Ranking antibody Fv variants against a DUF4404 domain-containing protein

The target was a DUF4404 domain-containing protein: MQESINSVIDTVTSQLDDSPMKDLLSSALKSCADERMSELEMLLMAKKQGQLSEDEFQLELDRERLLVEAEMLTWQIAAKADVQKVVNKTFHALAKTIL

The starting antibody Fv, numbered sequentially along each chain: VH: EVQLVESGGGLVQPGGSLRLSCAASGFDFNISLINWVRQAPGKGLEWVGEILAIKDKVTTHYAESVKGRFTISRDDSKNSLYLQMNSLKTEDTAVYYCARIPLPRELRLSPGGNRSPWGQGTTVTVSS VL: DIVMTQTPLSLSVTPGQPASISCKSSQSLLRSDGKSWLNWVLQKPGQSPQRLIYEGSSRDSGVPDRFSGSGSGTDFTLKISRVEAEDVGVYYCMQTKRYLTFGQGTKLEIK

In silico complex, binder last:
Amino acid sequence: MQESINSVIDTVTSQLDDSPMKDLLSSALKSCADERMSELEMLLMAKKQGQLSEDEFQLELDRERLLVEAEMLTWQIAAKADVQKVVNKTFHALAKTIL
Amino acid sequence: EVQLVESGGGLVQPGGSLRLSCAASGFDFNISLINWVRQAPGKGLEWVGEILAIKDKVTTHYAESVKGRFTISRDDSKNSLYLQMNSLKTEDTAVYYCARIPLPRELRLSPGGNRSPWGQGTTVTVSS
Amino acid sequence: DIVMTQTPLSLSVTPGQPASISCKSSQSLLRSDGKSWLNWVLQKPGQSPQRLIYEGSSRDSGVPDRFSGSGSGTDFTLKISRVEAEDVGVYYCMQTKRYLTFGQGTKLEIK
Repeated sequence: MQESINSVIDTVTSQLDDSPMKDLLSSALKSCADERMSELEMLLMAKKQGQLSEDEFQLELDRERLLVEAEMLTWQIAAKADVQKVVNKTFHALAKTIL
Repeated sequence: EVQLVESGGGLVQPGGSLRLSCAASGFDFNISLINWVRQAPGKGLEWVGEILAIKDKVTTHYAESVKGRFTISRDDSKNSLYLQMNSLKTEDTAVYYCARIPLPRELRLSPGGNRSPWGQGTTVTVSS
Repeated sequence: DIVMTQTPLSLSVTPGQPASISCKSSQSLLRSDGKSWLNWVLQKPGQSPQRLIYEGSSRDSGVPDRFSGSGSGTDFTLKISRVEAEDVGVYYCMQTKRYLTFGQGTKLEIK
């Protein structure tokens, strides 16, 4: 599961223009997602196993997304718009790759 | 310096409504995780709900026992949170606290200095 | 939901003696950085709760070093090396991994 999430992050951040900011943003996102890894894995598995409705899954996933976004904004390494863009793309991609 | 002050408690009949306020200062209100926690007389602490705010985005989550009856909201211009309580029941009788939970990065930036205060509480009595 | 179970629920301690409070969680609270989603909170008589320990073992600002938190995963301990009269109150463990859940509380009294 961690390797899948890191792969999604690499894919999302590879779409950014090359710059020192790209590497910092990728590293920060991996660190923040790693802190939430066990909750993300449980959430994704619960959805796959039919234990959550789509609405329940989206509500919980939105909480995890906002926690990661908030954490990255406290790092102050990039503009809010860039942080929001990569975090939103990552979680959207994760929701679509439910095993 | 981080402060949370609750207000708005009182006596209300079952089925009634009440709005609690939590005035906040000393931290970035625009990136914050704040919780409502209650304590019934002689009982332990019970989570009521949370508001997670990131500037123009907020999400709220509630304990099952209050879902559909309670609503958390915020007013950025007043640095305040509100707990709107509807369809009150006698089991909602408690002291209500708001409490800030620092994000992991905030804790790392200033170990021990990124405080997680609780307010002084406001008492809600629901009595028939 | 993550259930927190505290033992004992009550302690009566002679001043100057140690005290130990145990907290078990129904799920691991361990983070990838080795810290834990676990706080210890003290509610003194007539007061609101106050945080003592965060991240499993880190003392909050102004908390005396006679307080120490230890443990990881599912088993946590708060120790007071020498209990003082000002330590009376109810101690709660609180997890912050998935919303907030509290132990039942441990009332510490001076005998």

All structures and binding effects described here were predicted by computation, and none was measured.

1. The first step combined the light-chain swaps W37Y and Y99G, and the pair was predicted to be harmful. In CDR-L3, Y99 had hydrogen-bonded to target E60 and rested against target R63, while W37 in CDR-L1 only grazed target E35 and R36. The variant could not be placed on the target with confidence. Glycine has nothing to replace the tyrosine ring and hydroxyl, which offered one explanation, but the swaps were not tested separately. The starting Fv remained the working design.

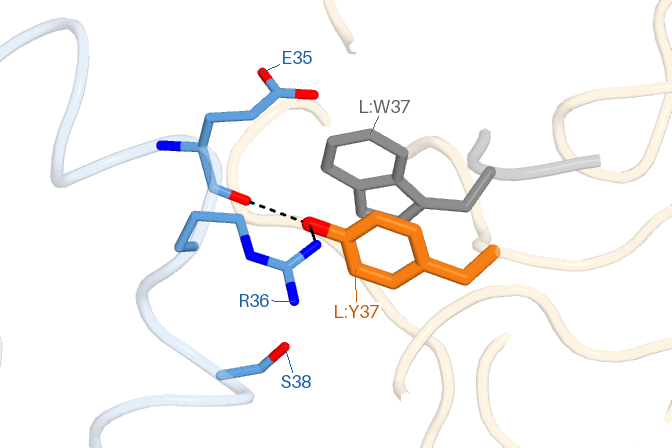
Light-chain W37Y, with the old side chain in gray, the new one in orange, and target E35, R36 and S38 in blue. The close-ups each come from a single predicted structure, whose polar contacts are dashed; the discussion ignores those that don't recur across predictions.

2. Heavy-chain L109V was predicted to be neutral. The leucine, in CDR-H3, made only glancing contact with target T74, and the shorter valine did the same. Little packing seemed to depend on this side chain, and the working design kept L109.

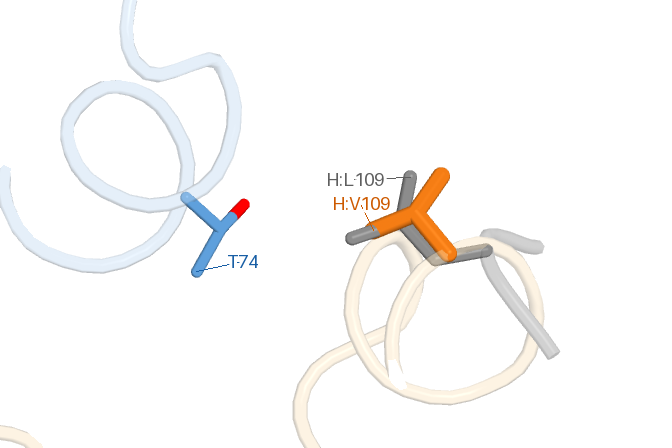
Heavy-chain L109V beside target T74.

3. Heavy-chain K55Y was predicted to improve binding. This CDR-H2 lysine had lain against target K80, and tyrosine preserved that contact. An aromatic ring can cover the hydrocarbon stem of a lysine without bringing another positive charge, which may have made it the better neighbor. Elsewhere, target E35 gained a salt bridge from light-chain R31 and a hydrogen bond from light-chain S32, so the benefit need not have been purely local. Y55 entered the working design.

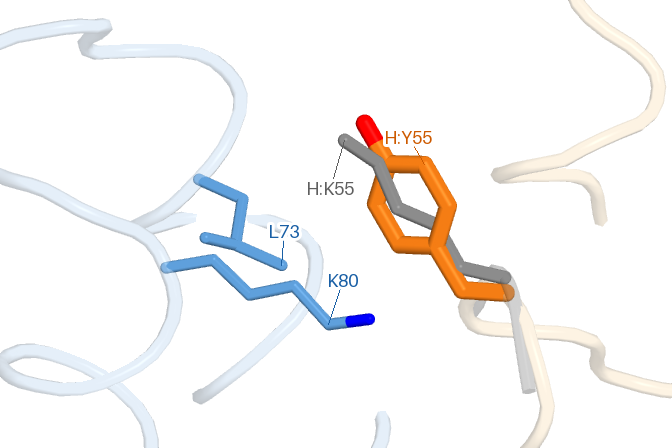
Heavy-chain K55Y with target L73 and K80.

4. Light-chain S32R, in CDR-L1, was predicted to be tolerated, with no gain. Serine had formed hydrogen bonds to target D34 and E35, whereas arginine lay along D34 and formed a salt bridge with it. One way of engaging this acidic patch was apparently traded for another of similar worth, and S32 stayed.

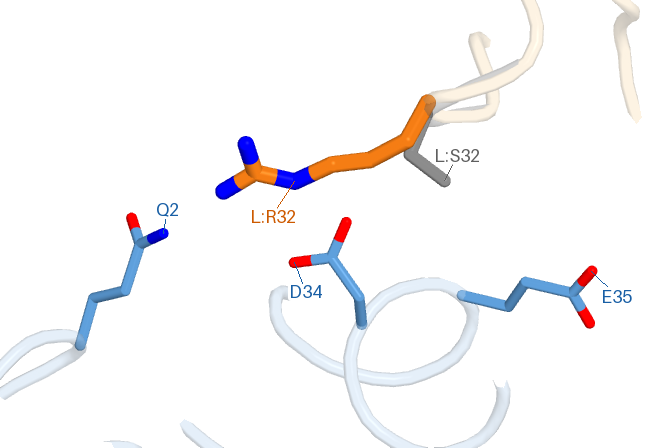
Light-chain S32R with target Q2, D34 and E35.

5. Heavy-chain L52E was predicted to be severely damaging. From CDR-H2, leucine had nestled against target L66 and L67, a hydrophobic patch on a helix. With glutamate, no reliable binding arrangement emerged. The likely cost was twofold: nonpolar packing was given up, and a carboxylate would have had to shed its water beside side chains unable to hydrogen-bond with it. L52 was retained.

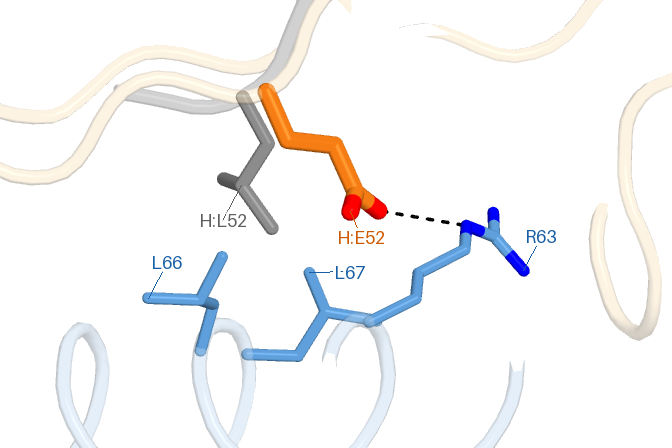
Heavy-chain L52E with target R63, L66 and L67.

6. Light-chain Y99W was inferior by the score. Tryptophan still leaned on target R63 and also touched target E60, but the tyrosine's hydrogen bond to E60 disappeared. A new contact between light-chain Q27 and target M42 did not make up the difference. The position seemed to need a well-placed hydroxyl as well as a ring, and the working design kept Y99.

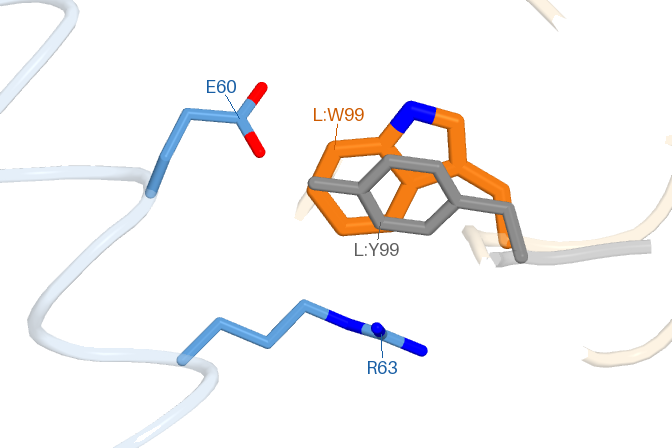
Light-chain Y99W beside target E60 and R63.

7. The charge reversal R98E in light-chain CDR-L3 was predicted to be strongly deleterious. In the working design, arginine lay against target E39 and formed salt bridges with both E39 and E60. The variant gave no trustworthy model of the complex, but placing a negative charge between these glutamates would be expected to turn attraction into repulsion. The swap was dropped.

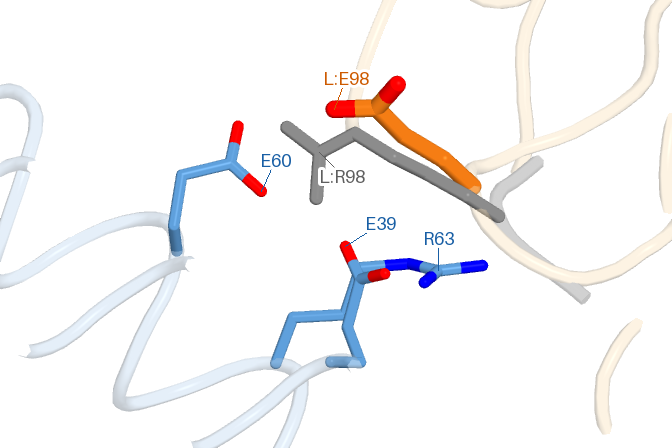
Light-chain R98E with target E39, E60 and R63.

8. Heavy-chain K57Q, in CDR-H2, was predicted to be beneficial. Lysine had made a salt bridge with target E69, but it also sat close to the positive charge of target R65. Glutamine hydrogen-bonded to both and maintained the packing against target L66. A neutral amide can donate and accept hydrogen bonds, so it probably suited this mixed-charge surface well enough to outweigh the lost salt bridge. Q57 was carried forward.

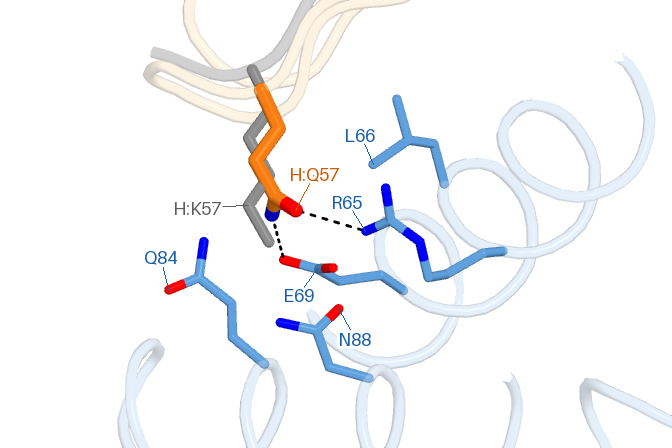
Heavy-chain K57Q with target R65, L66 and E69 among the residues drawn.

9. Light-chain R98I was predicted to impair binding. By this step, arginine's modelled partner was target E39, which it held through packing and a salt bridge. Isoleucine merely brushed target E39 and M42. Together with step 7, this suggested that the positive charge mattered: removing it carried a clear penalty, and reversing it carried a large one. R98 stayed.

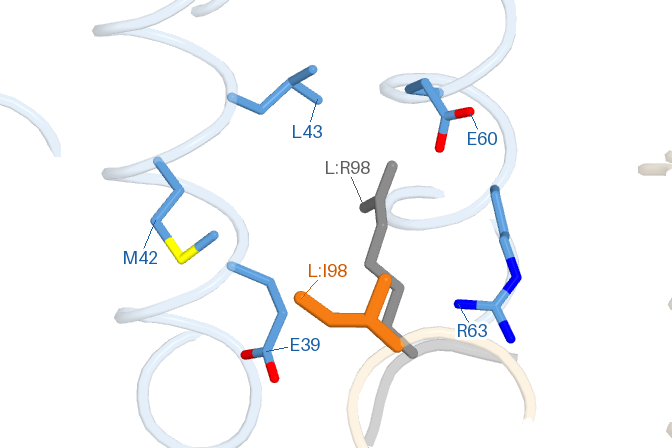
Light-chain R98I with target E39, M42, L43, E60 and R63.

10. The light-chain swaps W37F and K97Q, made together, were predicted to be harmless but brought no advantage. Phenylalanine skimmed target E35 and R36 much as tryptophan had. In CDR-L3, Q97 preserved the backbone hydrogen bond to target R36, the hydrogen bond to target S38 and the packing against target E39, while a hydrogen bond replaced the salt bridge to E39. Light-chain Q27 and S32 also settled against target M42 and D34, respectively. The largely conserved contacts fitted the even result, and the pair was not adopted.

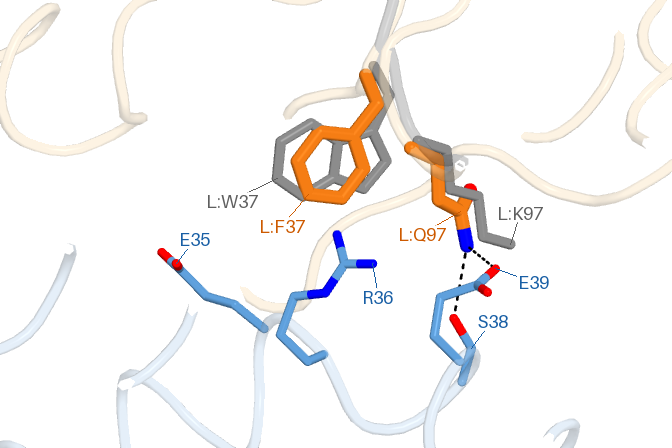
Light-chain K97Q and W37F with target E35, R36, S38 and E39.

11. Heavy-chain Q57W was predicted to be deleterious. Glutamine's hydrogen bonds to target R65 and E69 were lost, and tryptophan made only marginal contact with target L66 and Q84. Heavy-chain R105 gained a hydrogen bond to target S31, without rescuing the variant. Bulk seemed a poor substitute for matched polar groups here, so Q57 remained.

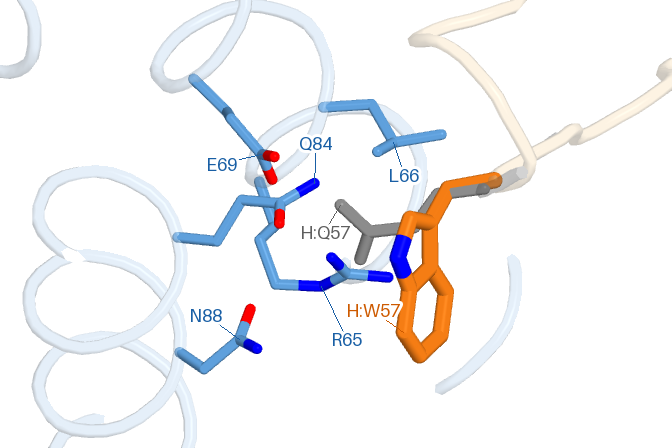
Heavy-chain Q57W with target R65, L66, E69, Q84 and N88.

12. Heavy-chain Y55W was predicted to be neutral. Tryptophan rested on target K80 just as tyrosine did. Read alongside step 3, this suggested that an uncharged aromatic face suited the site and that enlarging it added nothing. The working design kept Y55.

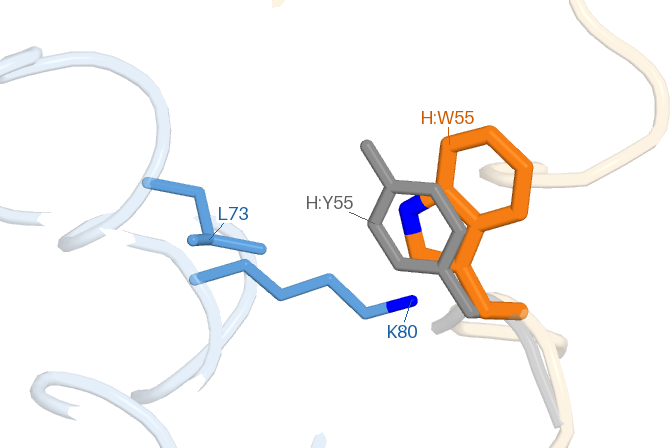
Heavy-chain Y55W beside target L73 and K80.

13. Heavy-chain R108W, in CDR-H3, was level with the working design by the score. Neither arginine nor tryptophan touched the target consistently in this comparison, which may explain why so large a chemical change mattered so little. R108 was left in place.

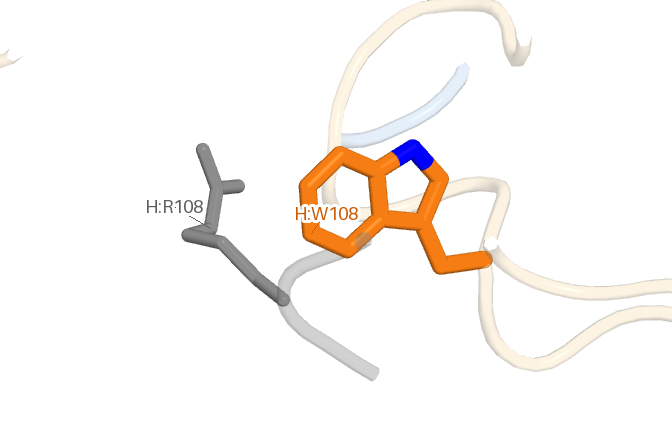
Heavy-chain R108W, with the old binder laid onto the new pose and no target residue near enough to draw.

14. Heavy-chain I54V and light-chain K97Q were together predicted to be advantageous. In CDR-H2, the smaller valine sat against target L66, E69 and A70, as isoleucine had. Q97 again exchanged the salt bridge to target E39 for a hydrogen bond while holding its other contacts. Light-chain Q27 gained a hydrogen bond to E39 and packing against target M42. K97Q had been part of a neutral pair in step 10, but neither swap was tested alone, and the contacts did not settle which deserved the credit. Both joined the working design.

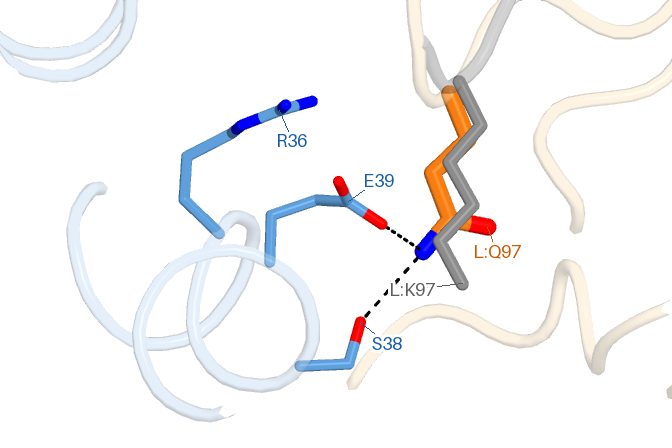
Light-chain K97Q with target R36, S38 and E39.

15. Light-chain S32Y was predicted to be tolerated, without benefit. Serine now rested against target D34. Tyrosine kept that contact, reached target Q2 and M37, and hydrogen-bonded to Q2. The wider footprint did not explain the unchanged result, although immobilizing a larger side chain can offset what it gains. S32 was retained.

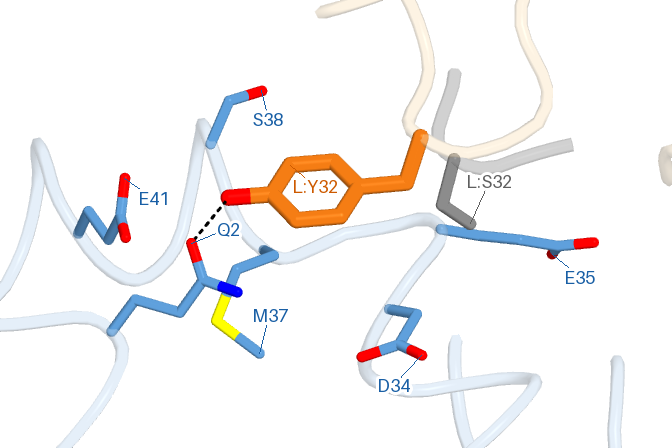
Light-chain S32Y with surrounding target residues including Q2, D34 and M37.

16. Heavy-chain L107Y was predicted to be neutral. Neither residue at this CDR-H3 position had a lasting contact with the target, but other contacts shifted. Heavy-chain R105 gained a salt bridge to target E71 and lost its packing against target T74, while heavy-chain L103 came away from E71 and light-chain Q27 from target M42. These changes may have balanced out, and L107 stayed.

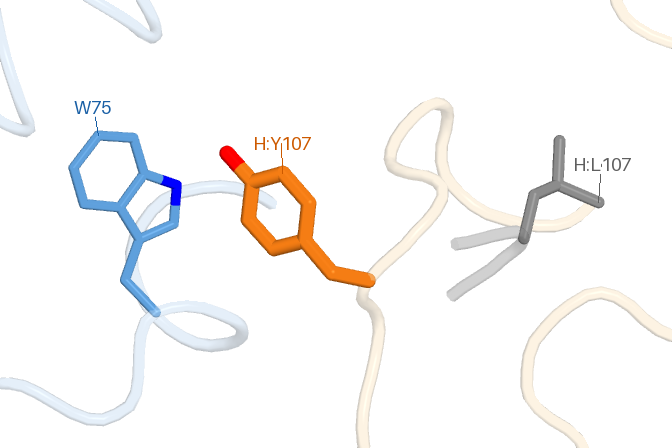
Heavy-chain L107Y near target W75, with the old binder laid onto the new pose.

17. Light-chain S58N, in CDR-L2, was predicted to be neither helpful nor harmful. Serine and asparagine both lacked a stable partner on the target. Heavy-chain L103 again lost its contact with target E71, at no evident cost. The working design was unchanged.

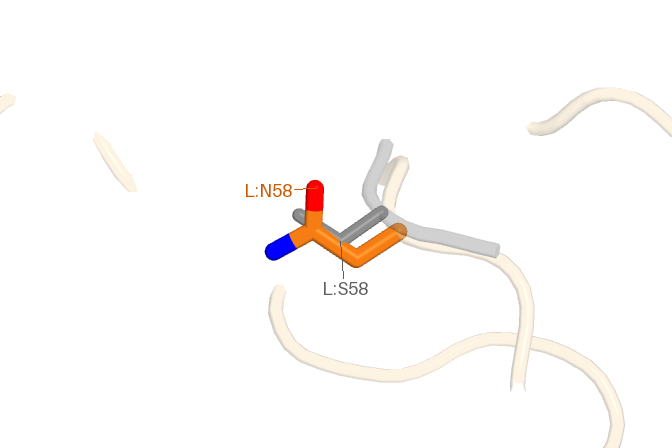
Light-chain S58N, with no target residue close enough to be shown.

18. Light-chain Q27V was predicted to be harmless, though no improvement. The CDR-L1 glutamine had hydrogen-bonded to target E39 and lain against target M42, whereas valine made no persistent contact. Light-chain Q97 also lost its hydrogen bond to target S38. The contacts alone would have suggested a penalty, so these interactions probably contributed little. The swap was not carried forward.

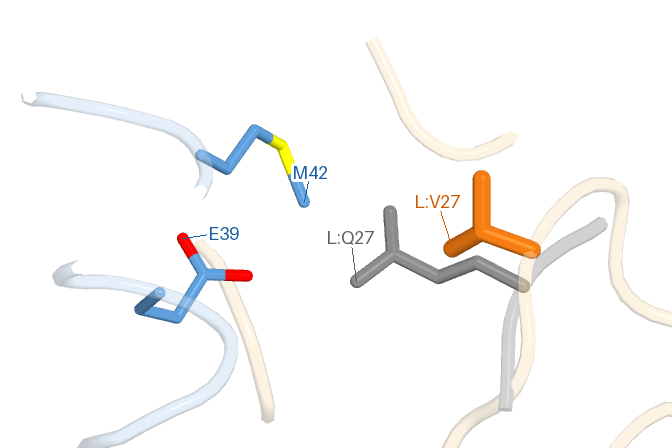
Light-chain Q27V with target E39 and M42.

The best design overall was the working design from step 14, carrying heavy-chain I54V, K55Y and K57Q and light-chain K97Q. It was far superior to the start by the score, and its interface was predicted with confidence.

Its sequence: VH: EVQLVESGGGLVQPGGSLRLSCAASGFDFNISLINWVRQAPGKGLEWVGEILAVYDQVTTHYAESVKGRFTISRDDSKNSLYLQMNSLKTEDTAVYYCARIPLPRELRLSPGGNRSPWGQGTTVTVSS VL: DIVMTQTPLSLSVTPGQPASISCKSSQSLLRSDGKSWLNWVLQKPGQSPQRLIYEGSSRDSGVPDRFSGSGSGTDFTLKISRVEAEDVGVYYCMQTQRYLTFGQGTKLEIK

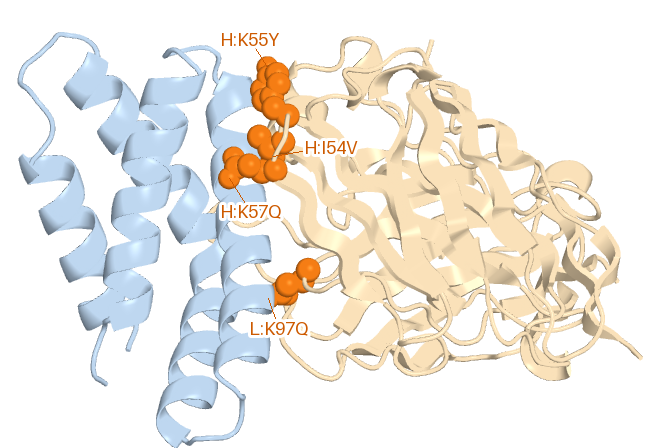
The whole final complex, with the target in pale blue, the binder in pale orange and the side chains that differ from the start as orange spheres.

On this helical target, the predictions favored a heavy chain that covered the nonpolar patch of target L66, L67, A70 and L73. Heavy-chain I31, L52, V54 and L103 supplied that cover, with a hydrophobic side chain at 52 appearing especially important. Beside the patch, the preferred heavy-chain residues were an aromatic at 55, against target K80, and a neutral amide at 57, bridging target R65 and E69. In the final model, heavy-chain E50 also paired with target R63, and heavy-chain R105 engaged target E71, T74 and W75, though neither position was varied. Heavy-chain R108 formed salt bridges to target E35 and E71 there, so its earlier tolerance might not carry over.

On the light chain, the predictions favored a positive charge at 98 near target E39, and tyrosine at 99 to hydrogen-bond with target E60 and lie against target R63. Glutamine served at light-chain 97, although its own contribution was never isolated, while light-chain 27, 32 and 58 and heavy-chain 107 and 109 accepted the swaps tried. The choices to avoid were, above all, an acidic residue at heavy-chain 52 or light-chain 98, followed by a nonpolar residue at light-chain 98, and tryptophan in place of the hydrogen-bonding side chains at heavy-chain 57 and light-chain 99.